# A minibinder against a PepSY-like protein from Roseivirga

Our target is a putative beta-lactamase-inhibitor-like, PepSY-like domain-containing protein from Roseivirga, possibly just one domain of it. The site is a stretch of beta strands and adjoining loops, rich in aspartate and glutamate, with some basic and hydrophobic residues among them.

Here is the target: MEHIKSHAAYKFFERIYRPELMILLYFFYLTACAPSNGNKGKFDEAVETFQRQYPNGEDSEWEEDDKGNLEVNFKLKGDKYRADYDLNGNWIETEKSVKWSDLPPVVQNKIEAEYDKDDITEIEWVDHKTKGKFYDVEFKREGKNMDVEYSFSGEKIME

And here is the starting binder, 63 residues with two helices: MSEDDKMDEKIYRILKKYIDQNGGNVSPEVQELYNEYASRYSQSRRRQRRARRRARRSGLRRR

Backbone model:
């Protein structure tokens, strides 16, 4: 028996069968053969974008993830940040790890009302291109850890 | 990365490419689906970055 676990994938095909999407998938499949020979230029684009965004950024250290996205670790006023850029050098998000005590009390209260704070494995302040600014709180859970995102006012953003 | 995370990423990339090729002019249903998978993808990526960061701090299996 095939293990298809994504209900969203089934819903996608059930709700929205569009010939143009099937053609798009087909074109993607055919055009994906190009060799990756432009990484050097895309790294330069990401560095230029980073320098425009964070002209006072210090101690920058770049790395590439296994999907080809570019990541920079840097400091602003002593705080450690990480920013991510896509293969075209466009900014995706900036984040930093924060402590429980850095959370606004309203966020702390919302978390404690629903979760055990001892299950928290990481807390991040996030500034995301399309989602804006929020806290991402990771909780330990059997299987895949769970992320819950909170606005600065303590409301859950996405579940 | 879990198997569900790999599927979510694949769906996200397909939706993103489709929307970009149409200049953002897609049905509300496609837009809603894209927003869902963009969120799932973002969370997955943050989990991966945390795992890499924790592994580097621990110095696992250094000899």
């Amino acid at each position: 028996m095939e293990h298809i676990k994504s209900h969203a994938a089934y819903k996608f095909f059930e709700r929205i069968y569009r010939p143009e999407l099937m053609i798009l998938l087909y074109f993607f499949y055919l055009t994906a053969c190009a060799p990756s020979n432009g990484n050097k230029g895309k790294f330069d684009e990401a560095v230029e974008t980073f320098q425009r965004q964070y002209p006072n950024g210090e101690d920058s250290e770049w790395e590439e993830d296994d999907k080809g996205n570019l990541e920079v670790n840097f400091k602003l006023k002593g705080d450690k940040y990480r920013a991510d850029y896509d293969l075209n050098g466009n900014w995706i998000e900036t984040e930093k790890s924060v402590k429980w005590s850095d959370l606004p009390p309203v966020v702390q209260n919302k978390i404690e009302a629903e979760y055990d704070k001892d299950d928290i494995t990481e807390i991040e302040w996030v500034d995301h291109k399309t989602k804006g600014k929020f806290y991402d709180v990771e909780f330990k859970r059997e299987g895949k850890n769970m992320d819950v995102e909170y606005s600065f006012s303590g409301e859950k953003i996405m579940e | 990365m879990s198997e569900d995370d790999k599927m979510d990423e694949k769906i996200y990339r397909i939706l993103k490419k489709y929307i970009d090729q149409n200049g953002g002019n897609v049905s509300p249903e496609v837009q809603e689906l894209y927003n869902e998978y963009a969120s799932r993808y973002s969370q997955s990526r943050r989990r991966q970055r945390r795992a890499r960061r924790r592994a580097r701090r621990s110095g696992l299996r250094r000899r």

Every structure and outcome we discuss is a computer prediction of how the two proteins fit together, and none is measured. Each mutant is built on the best design so far, the incumbent, and compared with it.

## The middle of helix 2

We begin with the binder replacements Arg46→Met and Arg52→His. Arg46 forms salt bridges with the target's Glu93, Asp136 and Glu149 and rests against its Phe134, while Arg52 pairs with its Glu71. The mutant scores far below the start, and no reliable complex emerges. Losing positive charge over an acidic surface is the likely cause, though we cannot separate the two positions.

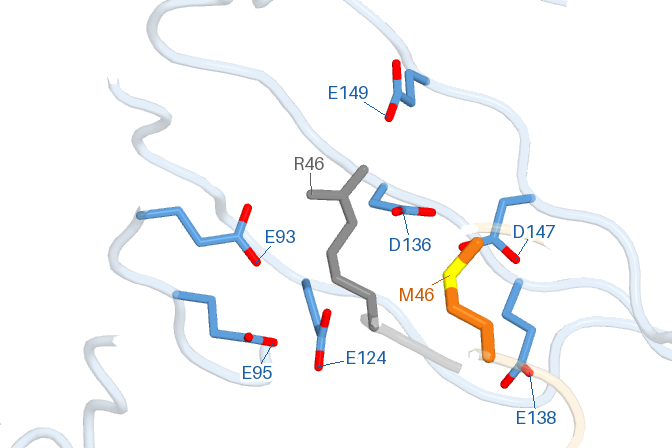
Arg46→Met is overlaid on the incumbent's pose near target Glu93, Asp136 and Glu149, with the old side chain gray, the new one orange and target residues blue. Here and below, any dashes link polar atoms that lie close in one sampled model; the text goes by what most predictions agree on, which may be fewer bonds.

Next come Val30→Asn and Arg50→Glu. Val30 has no steady partner, whereas Arg50 bridges to target Glu124, Asp136, Glu138 and Asp147. This pair is predicted to bind far worse, with no dependable placement. A carboxylate would presumably be repelled by the acids that surround the arginine.

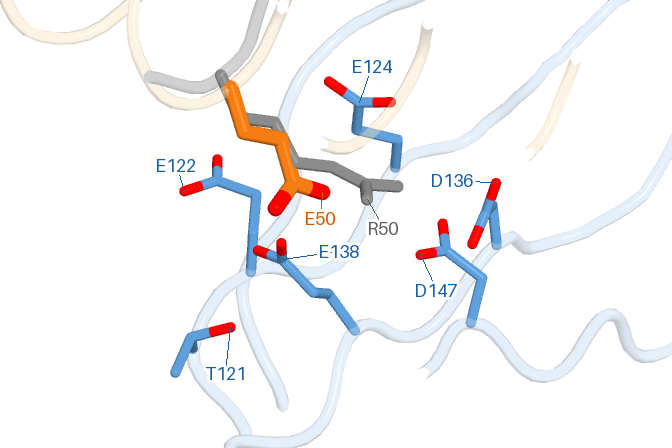
Arg50→Glu is overlaid near target Glu124, Asp136, Glu138 and Asp147.

## The start of helix 1

Now take Asp4→Glu and Met7→Arg, where neither original residue keeps contact with the target. The mutant scores far above the start and becomes the incumbent, carrying both replacements forward. Glu4 forms a salt bridge with Lys144 on a target loop, perhaps because its extra methylene supplies the reach. Arg7 finds no steady partner. Contacts also adjust along helix 2, where Arg46 now lies against target Val126, so the gain may not be purely local.

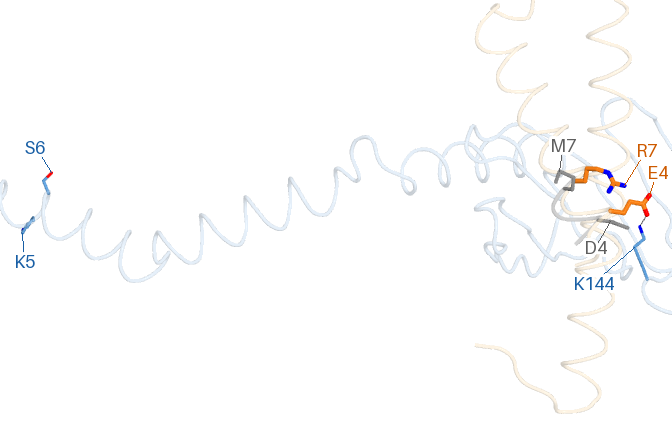
Asp4→Glu and Met7→Arg appear with target Lys5, Ser6 and Lys144.

## Where helix 2 crosses the strands

Arg50→Glu returns, this time with Arg54→Leu. Arg50 still sits in its acidic cluster, and Arg54 hydrogen-bonds to target Thr121 while pairing with Glu122 and Glu138. The combination is computed to be strongly unfavorable and gives no trustworthy pose. Both mutants containing Glu50 fit the idea of charge repulsion, although neither tests it alone.

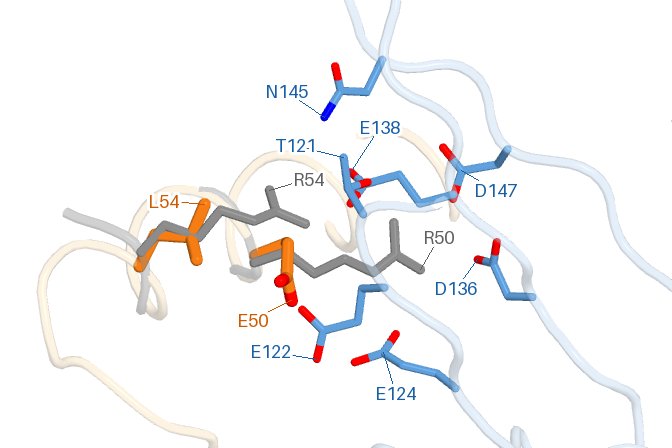
Arg50→Glu and Arg54→Leu are overlaid near target Thr121, Glu122, Glu124 and Glu138.

What about Gln43→Tyr with Arg54→Leu? Gln43 lies against target Asp147 and hydrogen-bonds to Glu149, and Arg54 has the partners we just saw. Predicted binding is far worse, and the binder's position is uncertain. Leucine cannot form arginine's salt bridges, and a tyrosine ring may crowd the strand opposite.

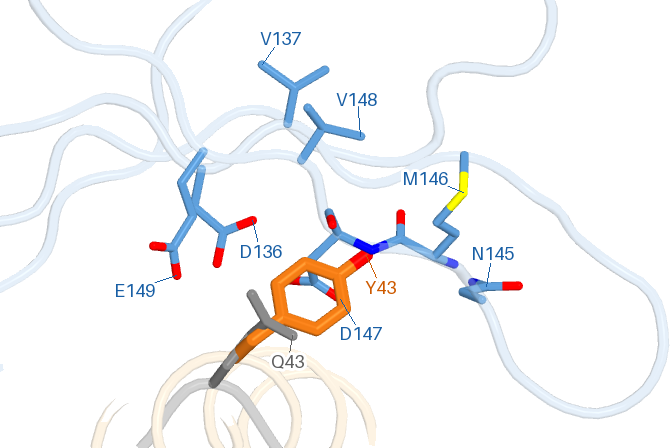
Gln43→Tyr is overlaid beside target Asp147 and Glu149.

Another mutant combines Ser42→Asn with Arg54→Thr. Ser42 hydrogen-bonds to target His128, while Arg54 holds target Thr121, Glu122 and Glu138. It scores far below the incumbent, without a convincing complex. Threonine is polar but short and neutral, so position 54 may need length and charge. Asparagine could also be too large at 42.

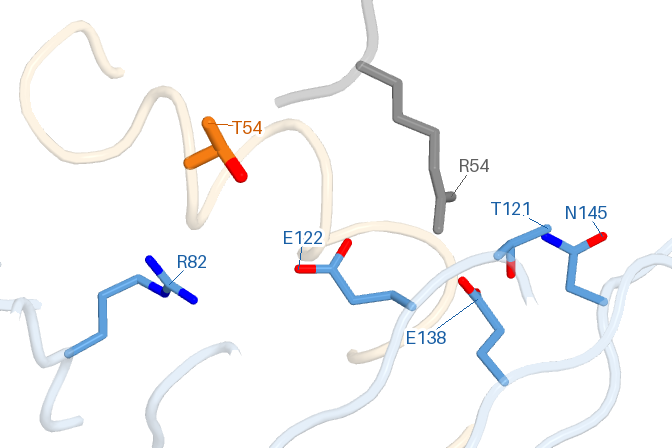
Arg54→Thr is overlaid near target Thr121, Glu122 and Glu138.

## Around target Lys67 and Glu71

Consider Glu9→Asp and Arg45→Ile. Glu9, on helix 1, pairs with target Lys67, and Arg45, on helix 2, with the neighboring Asp65 and Asp66. These replacements are computed to be highly unfavorable, leaving no pose we can interpret. Plausibly, aspartate reaches the lysine less easily, and isoleucine offers the target's acids nothing to pair with.

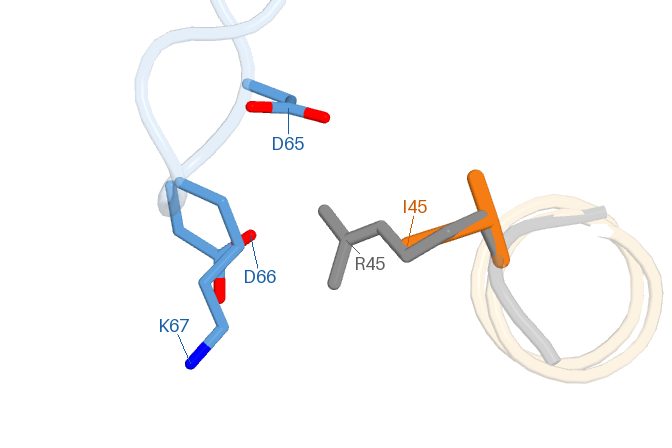
Arg45→Ile is overlaid beside target Asp65, Asp66 and Lys67.

Glu9→Thr and Arg13→Ala both face target Lys67, which forms a salt bridge with Glu9 and sits close to the like charge of Arg13. The result scores far below the incumbent. Neither new residue keeps a contact, and the binder shifts, losing the bond from Ser42 to target His128. Any relief from removing Arg13 seems too small to offset the lost attraction.

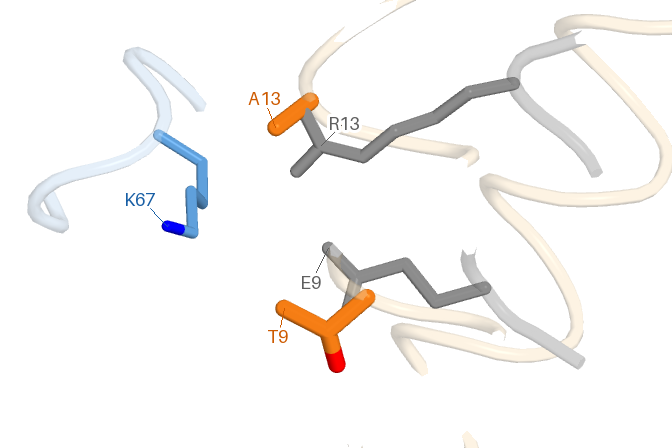
Glu9→Thr and Arg13→Ala appear with target Lys67.

Then we have Ser2→Gln and Arg49→His. Ser2, in a loop, only grazes target Lys144. Arg49 bridges to target Glu71, Asp84, Glu93 and Glu95. This mutant is predicted to bind much worse and cannot be placed with confidence. Suspicion falls mainly on histidine, which is shorter than arginine and usually neutral.

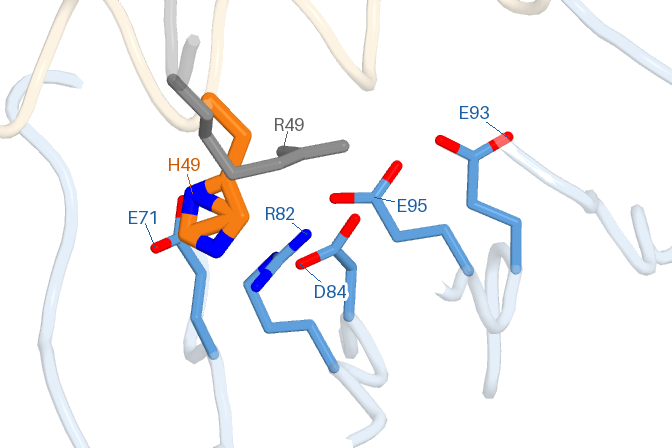
Arg49→His is overlaid among target Glu71, Asp84, Glu93 and Glu95.

## Near target Asn88, His128 and Glu149

Asp20→Glu and Ala38→Leu alter one residue in each helix, neither with a lasting target contact. The mutant is predicted to bind better, and both replacements join the incumbent. Glu20 hydrogen-bonds to target Asn88, Leu38 settles against target His128, and Arg49 gains packing with target Asp84. Longer side chains apparently reach surface that the shorter ones miss, and either could account for the gain.

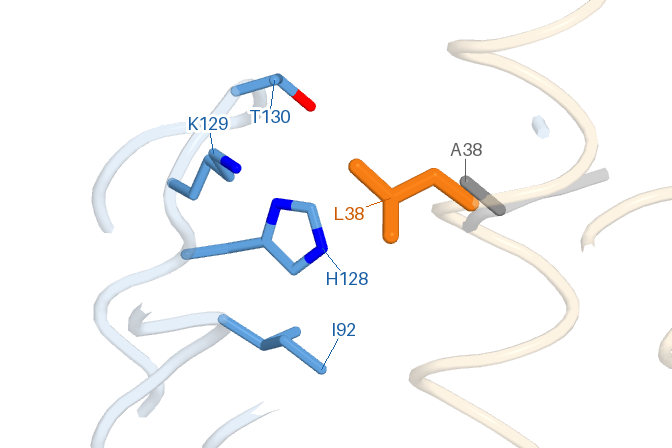
Ala38→Leu appears with target Ile92, His128, Lys129 and Thr130.

From there we try Leu38→Phe and Arg46→Lys. Leu38 touches target His128, while Arg46 combines its salt bridges with packing against target Val126 and Phe134. The pair is computed to be very unfavorable, with no credible pose. Lysine keeps the charge but lacks arginine's flat, hydrogen-bonding guanidinium group, so shape may matter here. Alternatively, phenylalanine may not fit at 38.

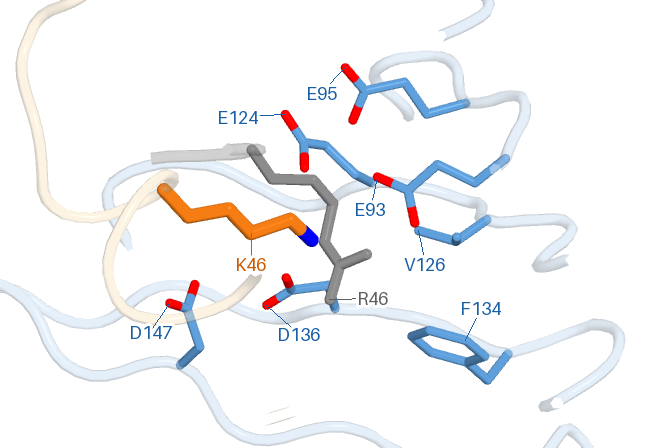
Arg46→Lys is overlaid near target Glu93, Val126, Phe134 and Asp136.

Now Arg7→Met accompanies Gln43→Gly. Arg7 has no regular partner, and Gln43 touches target Asp147 and hydrogen-bonds to Glu149 and Glu159. The mutant scores about level with the incumbent, which stays. Neither new residue holds a contact, so Gln43's bonds look dispensable. The result also hints that Glu4 matters more than Arg7 in their joint gain.

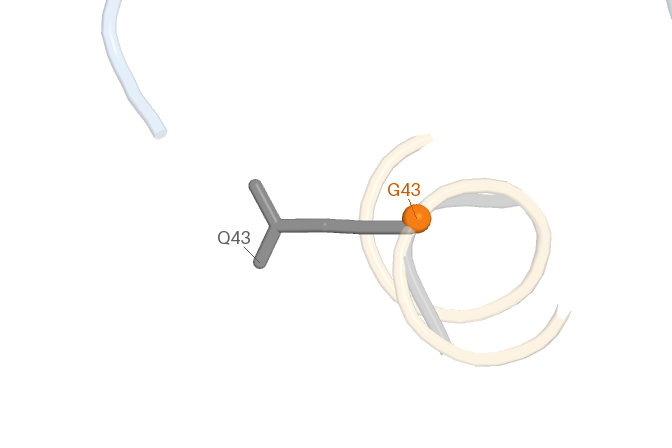
Gln43→Gly is shown with the old binder laid onto the new pose and no target residue close enough to draw.

## From target Asn69 across the sheet

Our next replacements are Tyr12→Phe and Tyr41→Glu. Tyr12 just brushes target Asp86, and Tyr41 hydrogen-bonds to target Asn69. Binding is predicted to be far worse. Neither new side chain engages steadily, and although Leu38 picks up target Ile92, Arg45 and Arg49 lose packing against target Asp84, and Arg53 loses its bridge to target Glu124. An added acid near this acidic surface may unsettle helix 2.

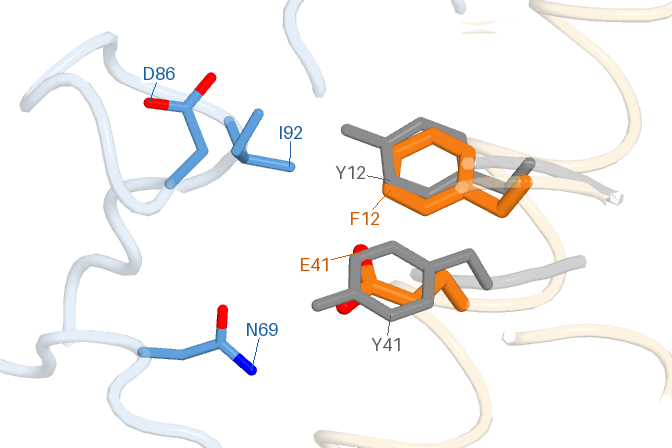
Tyr41→Glu and Tyr12→Phe appear with target Asn69, Asp86 and Ile92.

Take Arg47→Leu with Arg49→Asn. Arg47 pairs with target Asp147 while lying against the like-charged Lys144, and Arg49 bridges to target Asp84, Glu93 and Glu95. This mutant scores far below the incumbent, and its placement is unreliable. As with histidine, a shorter, uncharged residue at 49 probably leaves those acids unsatisfied, though losing Arg47 may contribute.

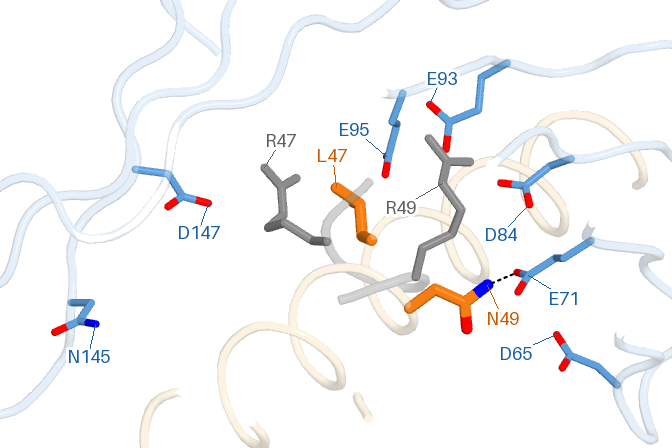
Arg49→Asn and Arg47→Leu appear with target Asp84, Glu93, Glu95 and Asp147.

Glu20→Trp and Arg56→Ala change residues that, respectively, hydrogen-bond to target Asn88 and form a salt bridge with target Glu63. Predicted binding is essentially unchanged, and we keep the incumbent. Both contacts vanish, while Arg45 trades target Asn69 and Asp84 for Asp66. Neither Glu20 nor Arg56 seems essential, which points tentatively to Leu38 as the source of the earlier gain.

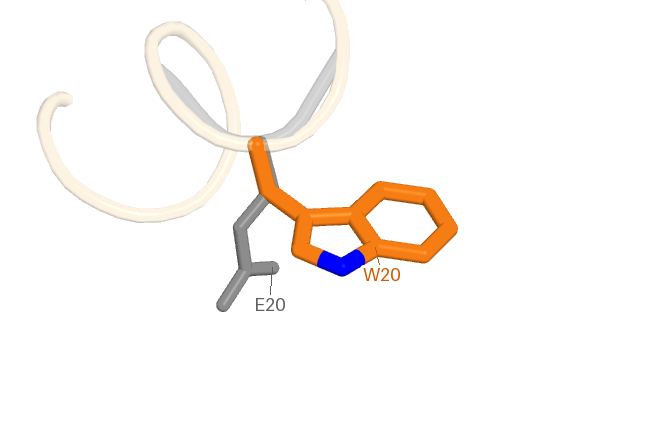
Glu20→Trp is shown with the old binder laid onto the new pose and no target residue within drawing range.

## Along the contact face of helix 2

Here the neighbors Ser42→Glu and Gln43→Arg change together. Ser42 bonds to target His128, and Gln43 to target Glu149 and Glu159. The computed effect is strongly unfavorable, with no well-defined complex. Arginine might seem suited to those glutamates, but both new side chains are larger, and crowding would fit the tolerance of glycine at 43.

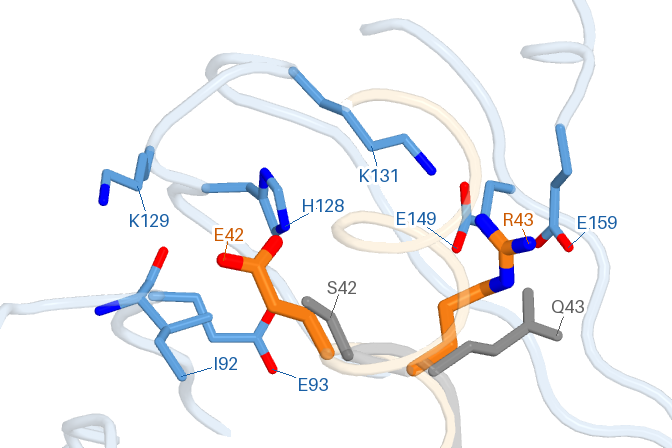
Gln43→Arg and Ser42→Glu are overlaid near target His128, Glu149 and Glu159.

Glu9→Asp and Arg47→Lys both preserve charge. Glu9 pairs with target Lys67, and Arg47 with target Asp147. The mutant is predicted to bind far worse. In a shifted pose, Asp9 loses the lysine, and Lys47 touches target Asp147 without a salt bridge. Reach and geometry appear to matter even when the charges match.

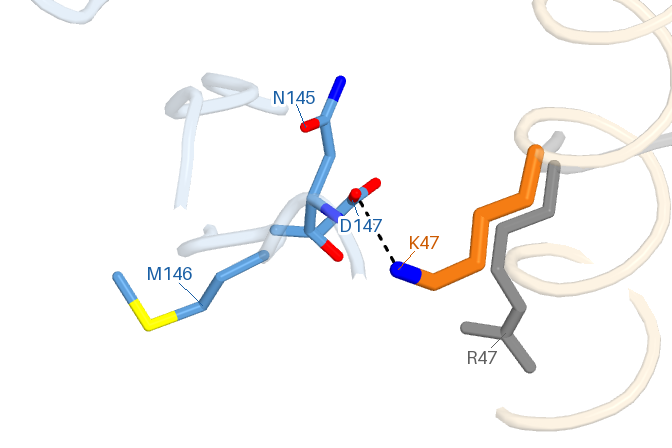
Arg47→Lys appears near target Asn145, Met146 and Asp147, with the old binder laid onto the new pose.

Now consider Ser42→Gln and Arg54→Glu. The serine bonds to target His128, and the arginine to target Glu122, Glu138 and the backbone of Thr121. Together they score far below the incumbent. The binder adopts a different pose, in which Gln42 has no steady partner and Glu54 pairs with target Lys67. Repulsion from the glutamates that held Arg54 may drive the move.

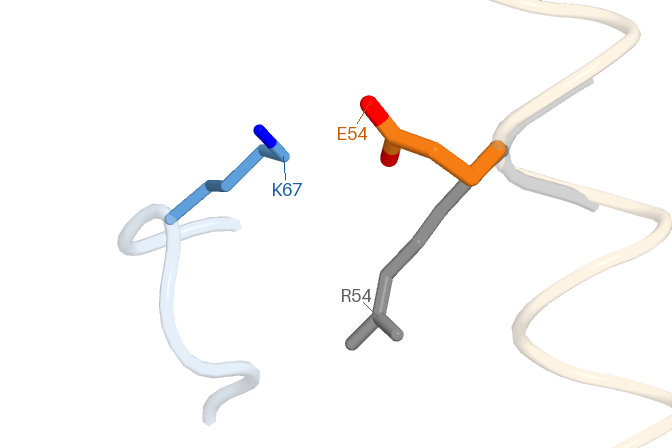
Arg54→Glu appears with target Lys67, with the old binder laid onto the new pose.

We turn to Arg45→Lys and Arg47→Pro. Arg45 bridges to target Asp65 and Asp84, and Arg47 to target Asp147. This combination is computed to be highly unfavorable, and no reliable arrangement results. Proline lacks the backbone hydrogen-bond donor a helix uses and may distort helix 2, while lysine may reproduce Arg45's contacts poorly.

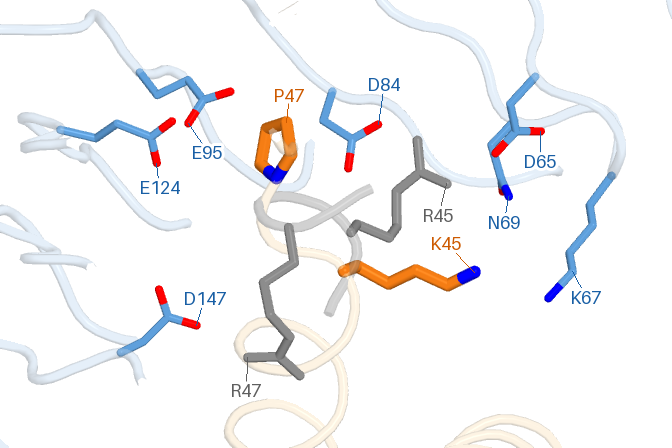
Arg47→Pro and Arg45→Lys are overlaid near target Asp65, Asp84 and Asp147.

## The whole interface

The best design of the series carries Asp4→Glu, Met7→Arg, Asp20→Glu and Ala38→Leu. It scores far above the start, and its interface is predicted with confidence.

Its sequence is: MSEEDKRDEKIYRILKKYIEQNGGNVSPEVQELYNEYLSRYSQSRRRQRRARRRARRSGLRRR

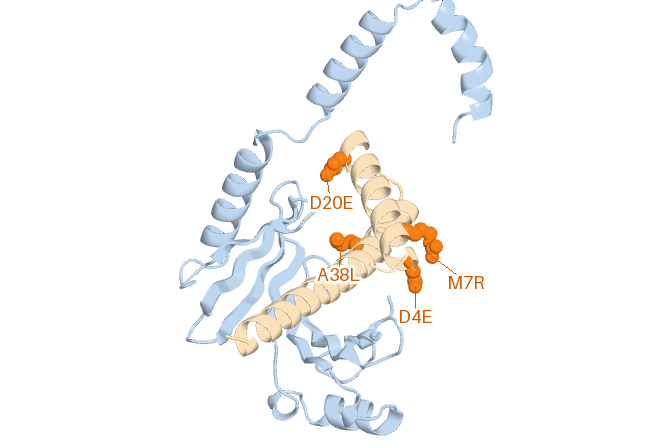
The whole complex shows the target in pale blue and the binder in pale orange, with side chains that differ from the start as orange spheres.

So what does this target want? The predictions favor a helix that lays arginines across its acidic strands, at binder positions 45, 46, 47, 49, 50 and 54. They also favor a small serine at 42, tyrosine at 41 and leucine at 38, with glutamate at 9 to reach target Lys67. Glutamate at 4 may help, although its bridge to target Lys144 is not among the best design's steady contacts. Positions 7, 20 and 56 appear more forgiving, and 43 tolerates glycine.

Because every mutant changes two residues, these assignments remain inferences. The predictions argue against neutral or acidic residues in the central arginine row, lysine as a stand-in for arginine, larger side chains at 42 and 43, a shorter one at 9, and proline within helix 2.